# Shaping a nanobody against L-ectoine synthase

A tryptophan on a β-strand is the landmark of this site on L-ectoine synthase, the bacterial enzyme that completes the synthesis of the protective solute ectoine. The binder is a nanobody of 122 residues. All structures and effects on binding here come from prediction, so they are presumably reasonable guesses, but none has been measured.

Target sequence: MIVREVSEVEGTRSDASGDGWRSRRLLTRADGMGFTITDTTLRPGMEADLWYRNHLEACYCLEGEMQVEDLETGQVHRVGPGTLYALDRHDRHRVRVLAPTRLICVFAPALGGDETHDEHGGYPRAGP

Starting nanobody: QVQLVESGGGSVQPGGSLRLSCVVSGYLSSVYEAGWFRQVPGKGLEWVSGINVKSGSTYYADSVKGRFTISQDNAKNTVYLQMNSLKPEDTAMYYCAASEEYVIYFIDFEYWGKGTQVTVSS

The predicted pose of the binder on its target:
Amino acid sequence: MIVREVSEVEGTRSDASGDGWRSRRLLTRADGMGFTITDTTLRPGMEADLWYRNHLEACYCLEGEMQVEDLETGQVHRVGPGTLYALDRHDRHRVRVLAPTRLICVFAPALGGDETHDEHGGYPRAGP
Amino acid sequence: QVQLVESGGGSVQPGGSLRLSCVVSGYLSSVYEAGWFRQVPGKGLEWVSGINVKSGSTYYADSVKGRFTISQDNAKNTVYLQMNSLKPEDTAMYYCAASEEYVIYFIDFEYWGKGTQVTVSS
């Protein structure tokens, strides 16, 4: 059984940020669940084009407001609290953030990479 | 599988320059995105710079714009980060990252190097 508070992730390698975004990985590939869960926050004005060719992604909005555009059809969906969207066909999409937004995102199979080193810059062995 | 090896870290005075290198195993052209993150002990990873390997488009965090330049050399399978006008705030472990996914700016790089330390002492 894994029990993890978001505070345990903060300040570690599983807590990544850039201009206008922060992603805290609550479940990682190393946890062996077969999927990744992130707690992602986005600031208003953030726009990004995304295409996960090797992972299915589903995102559930806890707070905020954003638009998700299907780049194949041009259809735009409004996403607010209680809305889930899923890229069930590896959909190319554009995100446009309208208000401070918090998402829980699931990726299957799990996203890689964080098991290849530790938070102190050591050299952990790669593993399943 | 993609493996990444960083080099070029070291100690410099404020205002100095360093160039970081990241050698990508196999072919650099096998990835869509490459970039640099940095980490101060006890803090999370901070995105620094990225490059779309296919198009050559480059991206920078506001904190490094005008001072850092990311580039690639496909013949050497290497991504570089030229760091000029270094400040004490740039002191961190710098990690190279890469993804086979098309992801502009951020979030979920699949492959990471072991890191190279940059220290800017005042």

Numbering is sequential along each chain and follows no antibody scheme. At the start, the nanobody's framework residues Leu45 and Trp47 form backbone hydrogen bonds with the target strand bearing Asp15 and Ser17. Its CDR3 loop reaches from target Trp21 to the target segment between Ala48 and His55. Every substitution is in the nanobody, and each mutant is built on the running best and compared with it.

1. The first mutant is E101F+F106A+Y111N, all in CDR3. Glu101 lies along target residues 52 to 55 and hydrogen-bonds to Arg53 and Asn54, Phe106 rests on target Trp21, Ala48 and Leu50, and Tyr111 grazes target Gly113. Predicted binding is greatly reduced. The nanobody adopts a different pose, with Phe101 against target Asp49, Leu50, Trp51 and Arg92 and the other two positions out of steady contact. Losing a polar anchor and a hydrophobic one together may be the cause.

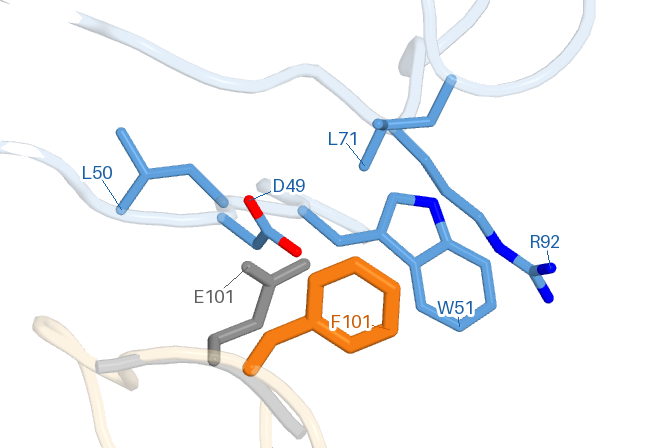
E101F near target Asp49, Leu50, Trp51 and Arg92, with the old binder laid onto the new pose, the old side chain gray, the new one orange and target residues blue. Each close-up shows one of several predicted models, with close polar atoms joined by dashes; the description keeps to bonds found in a majority of the models.

2. In D108H+F109M, CDR3 gives up Asp108, which forms a salt bridge with target Arg25 and touches target Leu111, and Phe109, which only brushes target Gly112. The modelled interface improves, and this mutant becomes the running best. His108 hydrogen-bonds to target Ser23, Thr38 and Thr40 and packs against target Phe107 and Leu111, while Met109 makes a backbone hydrogen bond to target Arg25. An imidazole ring can both pack and hydrogen-bond, which probably suits this mixture of hydroxyl and hydrophobic groups, although the two substitutions are not tested separately.

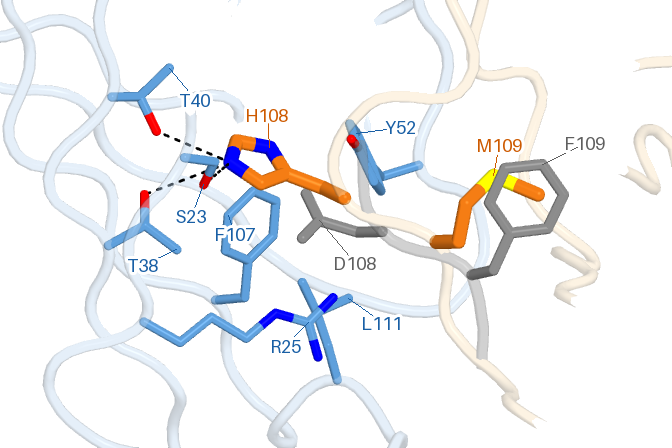
D108H and F109M with target Ser23, Arg25, Thr38, Thr40, Phe107 and Leu111.

3. S30T+Y32W alters CDR1, where Ser30 has no lasting contact and Tyr32 leans on target Arg53. Predicted binding is essentially unchanged, and the running best is kept. Thr30 also stays clear of the target, and Trp32 only skims Arg53, suggesting that a larger ring adds little here.

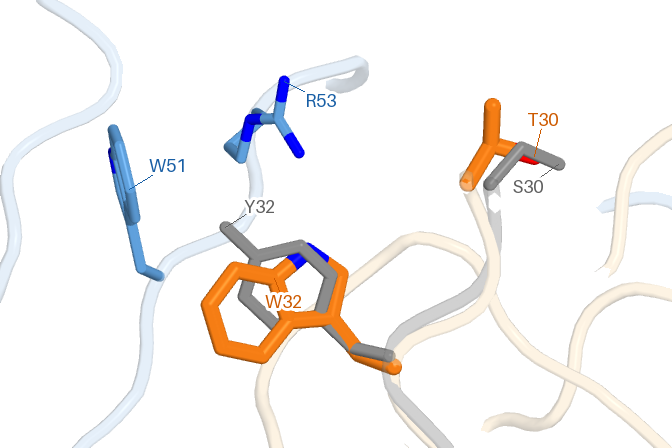
Y32W and S30T near target Trp51 and Arg53.

4. E101D+Y105L shortens two CDR3 side chains. Glu101 hydrogen-bonds to the backbone of target Arg53 and Asn54, while Tyr105 covers target Met46 and Ala48 and bonds to the backbone of target Glu47. The modelled interface is about as good as before, so neither is adopted. Asp101 keeps both backbone bonds. Leu105 keeps the packing and a main-chain bond to target Trp21 but loses the bond to Glu47, so the tyrosine hydroxyl appears dispensable.

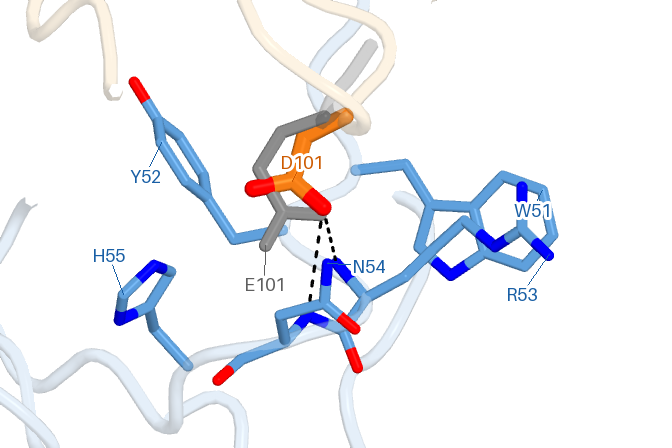
E101D beside target Tyr52, Arg53, Asn54 and His55.

5. E100G+E101K removes two neighboring acids from CDR3. Glu100 makes a backbone hydrogen bond to target Arg53, and Glu101 lies along the same target loop. Predicted binding is more or less unchanged, and the running best stands. Both positions lose their hydrogen bonds, but Lys101 packs on target Leu50 and Tyr52, and the nanobody's His108 and Glu110 gain contacts with that tyrosine. These gains may offset the losses.

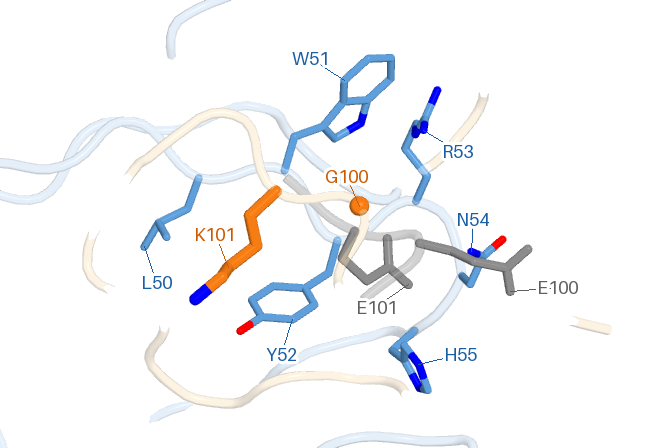
E101K and E100G with target Leu50, Trp51, Tyr52 and Arg53.

6. E100L+H108V+E110L makes three polar CDR3 positions aliphatic. Glu100 bonds to target Arg53, His108 to the target's serine and two threonines, and Glu110 to target His55 and, through its backbone, Gly112. The modelled interface deteriorates severely, and no reliable pose emerges. There are thus no new contacts to interpret, but valine and leucine side chains cannot hydrogen-bond, which is a plausible cause.

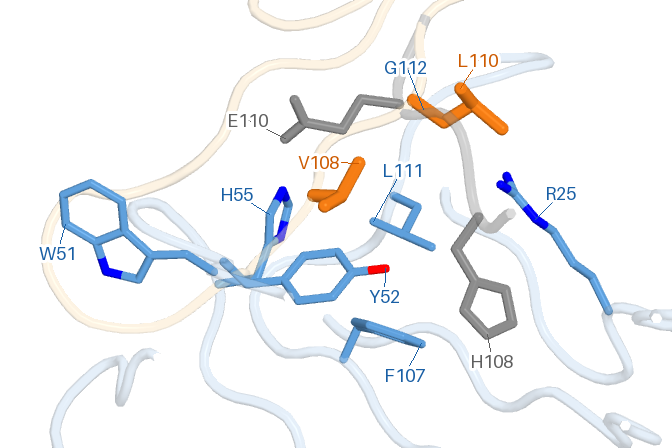
H108V and E110L, laid onto the earlier design's pose, near target Arg25, His55, Phe107, Leu111 and Gly112.

7. Y32D+E101K+I107T changes the CDR1 residue on target Arg53, the CDR3 acid along target residues 52 to 55, and the CDR3 isoleucine on target Trp21. Predicted binding is sharply reduced. The pose shifts, leaving Asp32 without a steady partner and Lys101 against target Trp51, and the nanobody's His108 loses its bonds to both target threonines. Thr107 still reaches Trp21, though it offers less hydrophobic surface. Since E101K was tolerated in mutant 5, the other substitutions or their combination seem more likely to be responsible.

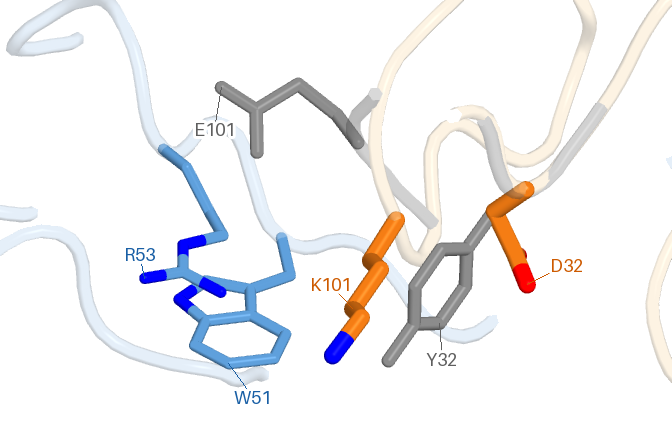
E101K and Y32D near target Trp51 and Arg53, with the old binder laid onto the new pose.

8. Next comes E101L+V103W+Y111G, all in CDR3. Glu101 bonds to the target backbone at Arg53 and Asn54, Val103 sits against target Tyr52, and Tyr111 has just a glancing contact with target Glu115. The modelled interface deteriorates. In a shifted pose, Leu101 touches Tyr52 without hydrogen bonding, Trp103 merely brushes target Asp49 and Leu50, and Gly111 contributes little. The indole may be too large for the space valine fills.

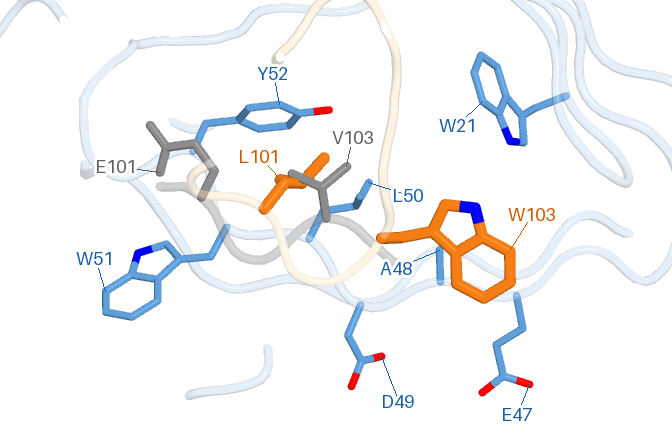
E101L and V103W with target Asp49, Leu50, Trp51 and Tyr52.

9. Y32F+I104R+M109F involves Tyr32 on target Arg53 and two CDR3 residues: Ile104, which packs on target Ala48, and Met109, whose backbone bonds to target Arg25. Predicted binding is drastically reduced, with no dependable placement of the nanobody. Phe109 was compatible with the starting pose and Y32F removes only a hydroxyl, so suspicion falls on the long, charged arginine at a small hydrophobic contact, though it is not tested alone.

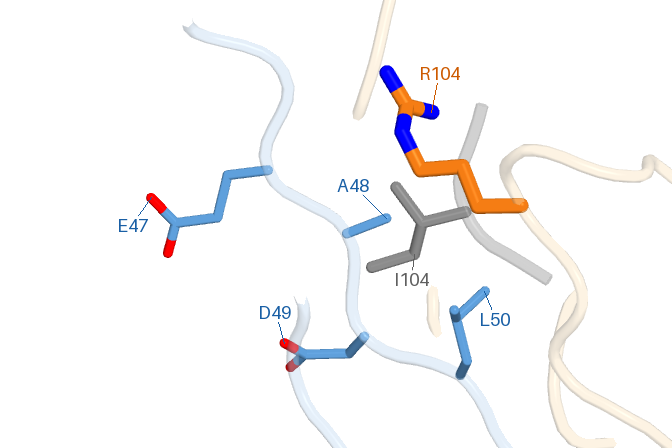
I104R near target Glu47, Ala48, Asp49 and Leu50.

10. Y32D+E100S+E101D changes three residues that meet target Arg53: Tyr32 by packing, Glu100 through a backbone hydrogen bond, and Glu101 by bonding to the arginine's main chain. Predicted binding is improved, making this the running best. Asp32 now forms a salt bridge with Arg53, Ser100 keeps the backbone bond and adds one to target Asn54, and Asp101 holds on to target Tyr52 and the Arg53 backbone. Short polar side chains seem to fit this loop. Y32D also appeared in mutant 7, so its effect apparently depends on the accompanying substitutions.

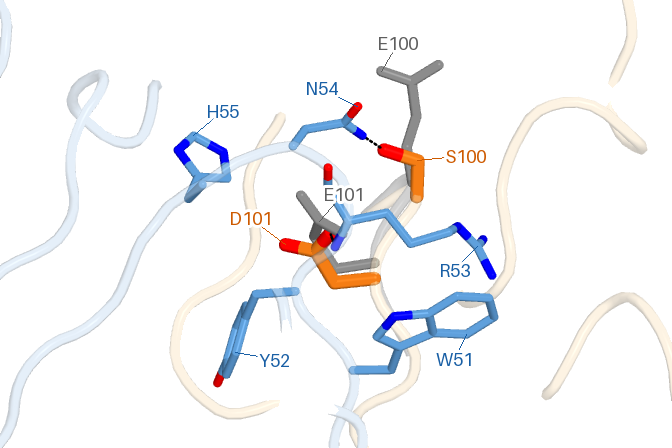
E101D and E100S along target Tyr52, Arg53, Asn54 and His55.

11. V103I+Y105I+I107Y reshapes the hydrophobic face of CDR3. Val103 touches target Leu50 and Tyr52, Tyr105 touches target Met46 and Ala48, and Ile107 touches target Trp21. The modelled interface deteriorates. Each replacement keeps those partners, yet the nanobody's His108 loses its bonds to target Thr38 and Thr40. Added bulk at 103 or 107 may nudge the histidine out of position.

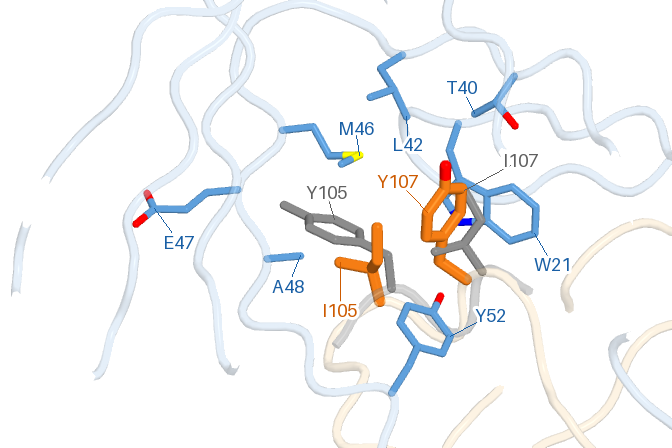
Y105I and I107Y with target Trp21, Thr40, Met46 and Ala48.

12. In Y102N+H108G, CDR3 loses two rings. Tyr102 packs on target Asp49 and pairs backbones with target Trp51, while His108 sits among target Ser23, Thr38, Thr40, Phe107 and Leu111. Predicted binding is reduced. Asn102 preserves the backbone pairing but not the packing, and Gly108 has only faint contact with target Arg25 and Leu111. Vacating the histidine's pocket is probably the greater loss.

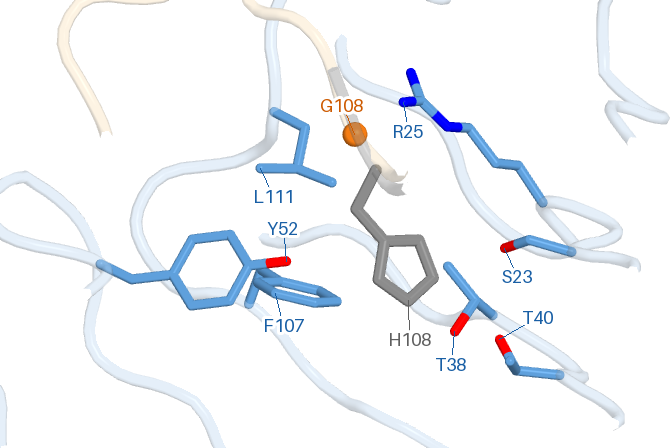
H108G with target Ser23, Arg25, Thr38, Thr40, Phe107 and Leu111.

13. Y105F+F106N changes adjacent CDR3 residues. Tyr105 covers target Met46 and Ala48 and bonds through its backbone to target Trp21, which Phe106 now only grazes. The modelled interface deteriorates. Phe105 loses that bond and packing, Asn106 stays marginal, and His108 again parts from the target threonines. Mutant 4 tolerated losing the hydroxyl at 105, so Phe106 may help to shape the loop despite its slight contact.

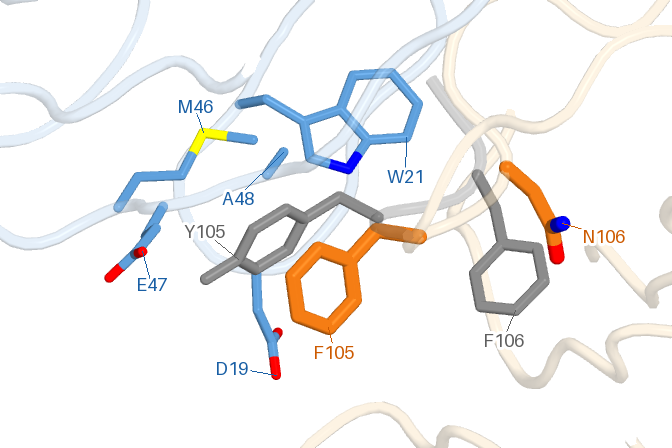
Y105F and F106N near target Trp21, Met46, Glu47 and Ala48.

14. D101M+V103F+Y105S alters the CDR3 acid bonded to target Arg53, the valine on target Leu50 and Tyr52, and the tyrosine on target Met46 and Ala48. Predicted binding is reduced. Met101 packs but forms no hydrogen bond, Phe103 makes only light contact, and Ser105 retains just the backbone bond to target Trp21. The pairing between the nanobody's Tyr102 and target Trp51 also goes. As in mutant 8, a large ring at 103 seems to fit poorly.

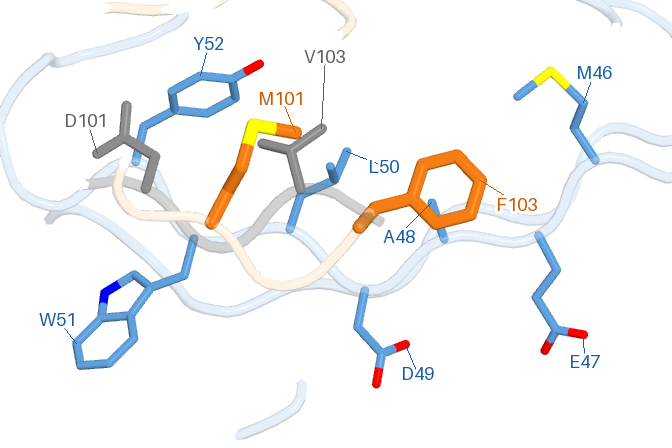
D101M and V103F with target Asp49, Leu50, Trp51 and Tyr52.

15. D101L+H108W+E110S replaces three hydrogen-bonding CDR3 residues: Asp101 at target Arg53, His108 at target Ser23, Thr38 and Thr40, and Glu110 at target His55. The modelled interface deteriorates badly. Trp108 packs extensively but bonds only to Thr40, Leu101 keeps only its contact with target Tyr52, and Ser110 retains its hydrogen bonds while losing the packing on His55. The thinner polar network may matter, but the contacts do not fully explain so large a drop.

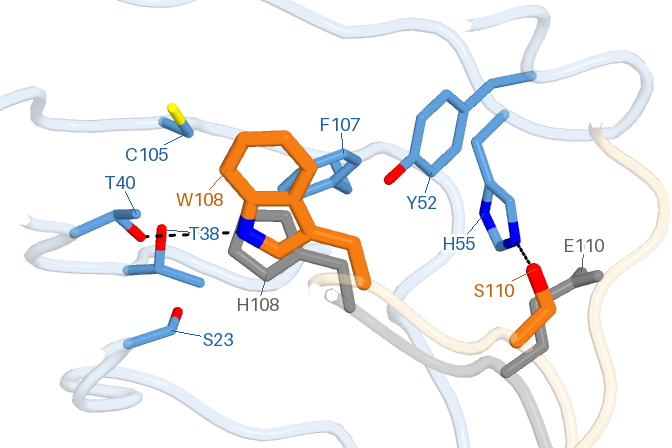
H108W and E110S with target Ser23, Thr38, Thr40, Tyr52, His55 and Phe107.

16. D32Y+E33V+Y105P removes the salt bridge from Asp32 to target Arg53, replaces the CDR1 residue Glu33, which has no steady contact, and changes Tyr105 over target Met46 and Ala48. The modelled interface improves, and the mutant takes over as the running best. Tyr32 packs on target Trp51 and Arg53, while Val33 remains out of contact. Pro105 keeps the backbone bond to target Trp21 and extends its packing to target Leu50. The nanobody's Asp101 and His108 gain bonds to target His55 and Tyr52 respectively, though Glu110 loses its bond to His55. Proline may stiffen CDR3 in a useful shape, but the credit cannot be divided among the three.

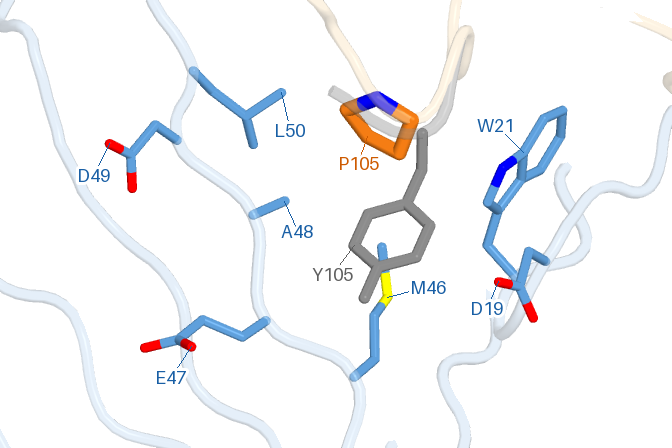
Y105P with target Trp21, Met46, Ala48 and Leu50.

17. F106V+I107S+E110V trims three CDR3 side chains. Phe106 brushes target Trp21, Ile107 packs on it, and Glu110 lies against target His55 while pairing backbones with target Gly112. Predicted binding is heavily reduced. The pose moves, positions 106 and 107 lose steady contact, and Val110 only grazes target Arg96. Uncovering Trp21 while giving up the contacts at 110 probably releases the loop at two points.

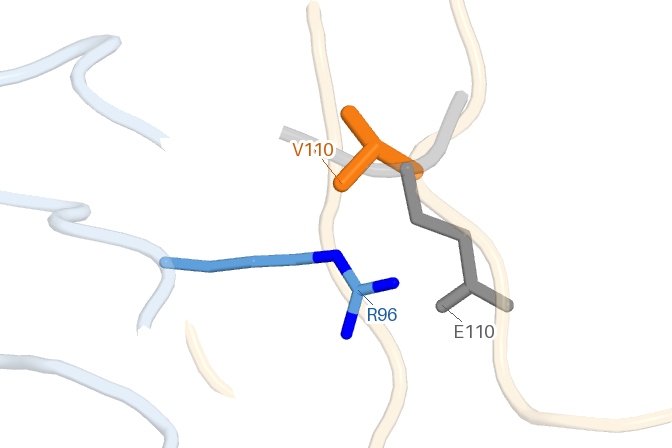
E110V near target Arg96, with the old binder laid onto the new pose.

18. D101Y+V103Q+Y111W enlarges three CDR3 residues. Asp101 hydrogen-bonds to target Arg53, Asn54 and His55, Val103 packs on target Leu50 and Tyr52, and Tyr111 has no steady partner. Predicted binding is reduced. Tyr101 trades the hydrogen bonds for packing on target Tyr52, His55 and Leu111, Gln103 makes only loose contact, and Trp111 finds no partner either. Glutamine is probably too long and polar for this hydrophobic spot.

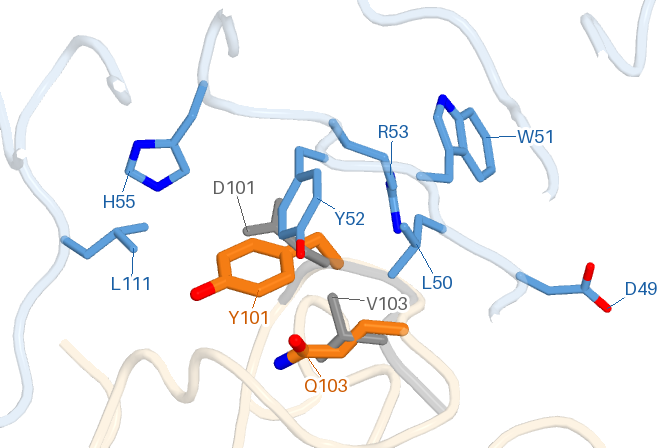
D101Y and V103Q with target Leu50, Tyr52, Arg53, His55 and Leu111.

The best design overall is mutant 16, which differs from the start by E33V+E100S+E101D+Y105P+D108H+F109M. Its predicted binding is greatly improved over the starting nanobody, and its interface is modelled with confidence.

Final nanobody: QVQLVESGGGSVQPGGSLRLSCVVSGYLSSVYVAGWFRQVPGKGLEWVSGINVKSGSTYYADSVKGRFTISQDNAKNTVYLQMNSLKPEDTAMYYCAASSDYVIPFIHMEYWGKGTQVTVSS

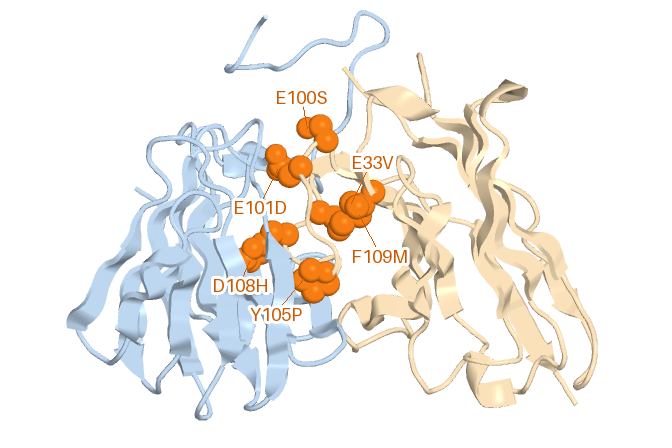
The whole final complex, with the target pale blue, the nanobody pale orange and the side chains that differ from the start as orange spheres.

The predictions favor a binder that pairs its framework backbone with the target strand at Asp15 and Ser17 and spreads CDR3 across three neighboring patches. In the pocket formed by target Ser23, Thr38, Thr40, Phe107 and Leu111, they favor a histidine at binder position 108, able both to pack and to hydrogen-bond. Along target Trp51 to His55, they favor short polar residues such as binder Ser100 and Asp101, with Tyr102 pairing backbones and Glu110 resting on the target histidine. A salt bridge from binder position 32 to target Arg53 appears optional. Over target Trp21, Met46, Ala48, Leu50 and Tyr52, they favor compact hydrophobic residues: binder Val103, Pro105 and Ile107.

The substitutions to avoid are less certain, because each was tested in combination with others. The predictions disfavor hydrophobic or aromatic residues at binder position 101, anything larger than valine at 103, arginine at 104, and replacement of Phe106, Ile107, His108 or Glu110. They also disfavor nearby changes that pull the binder's His108 away from the target's two threonines.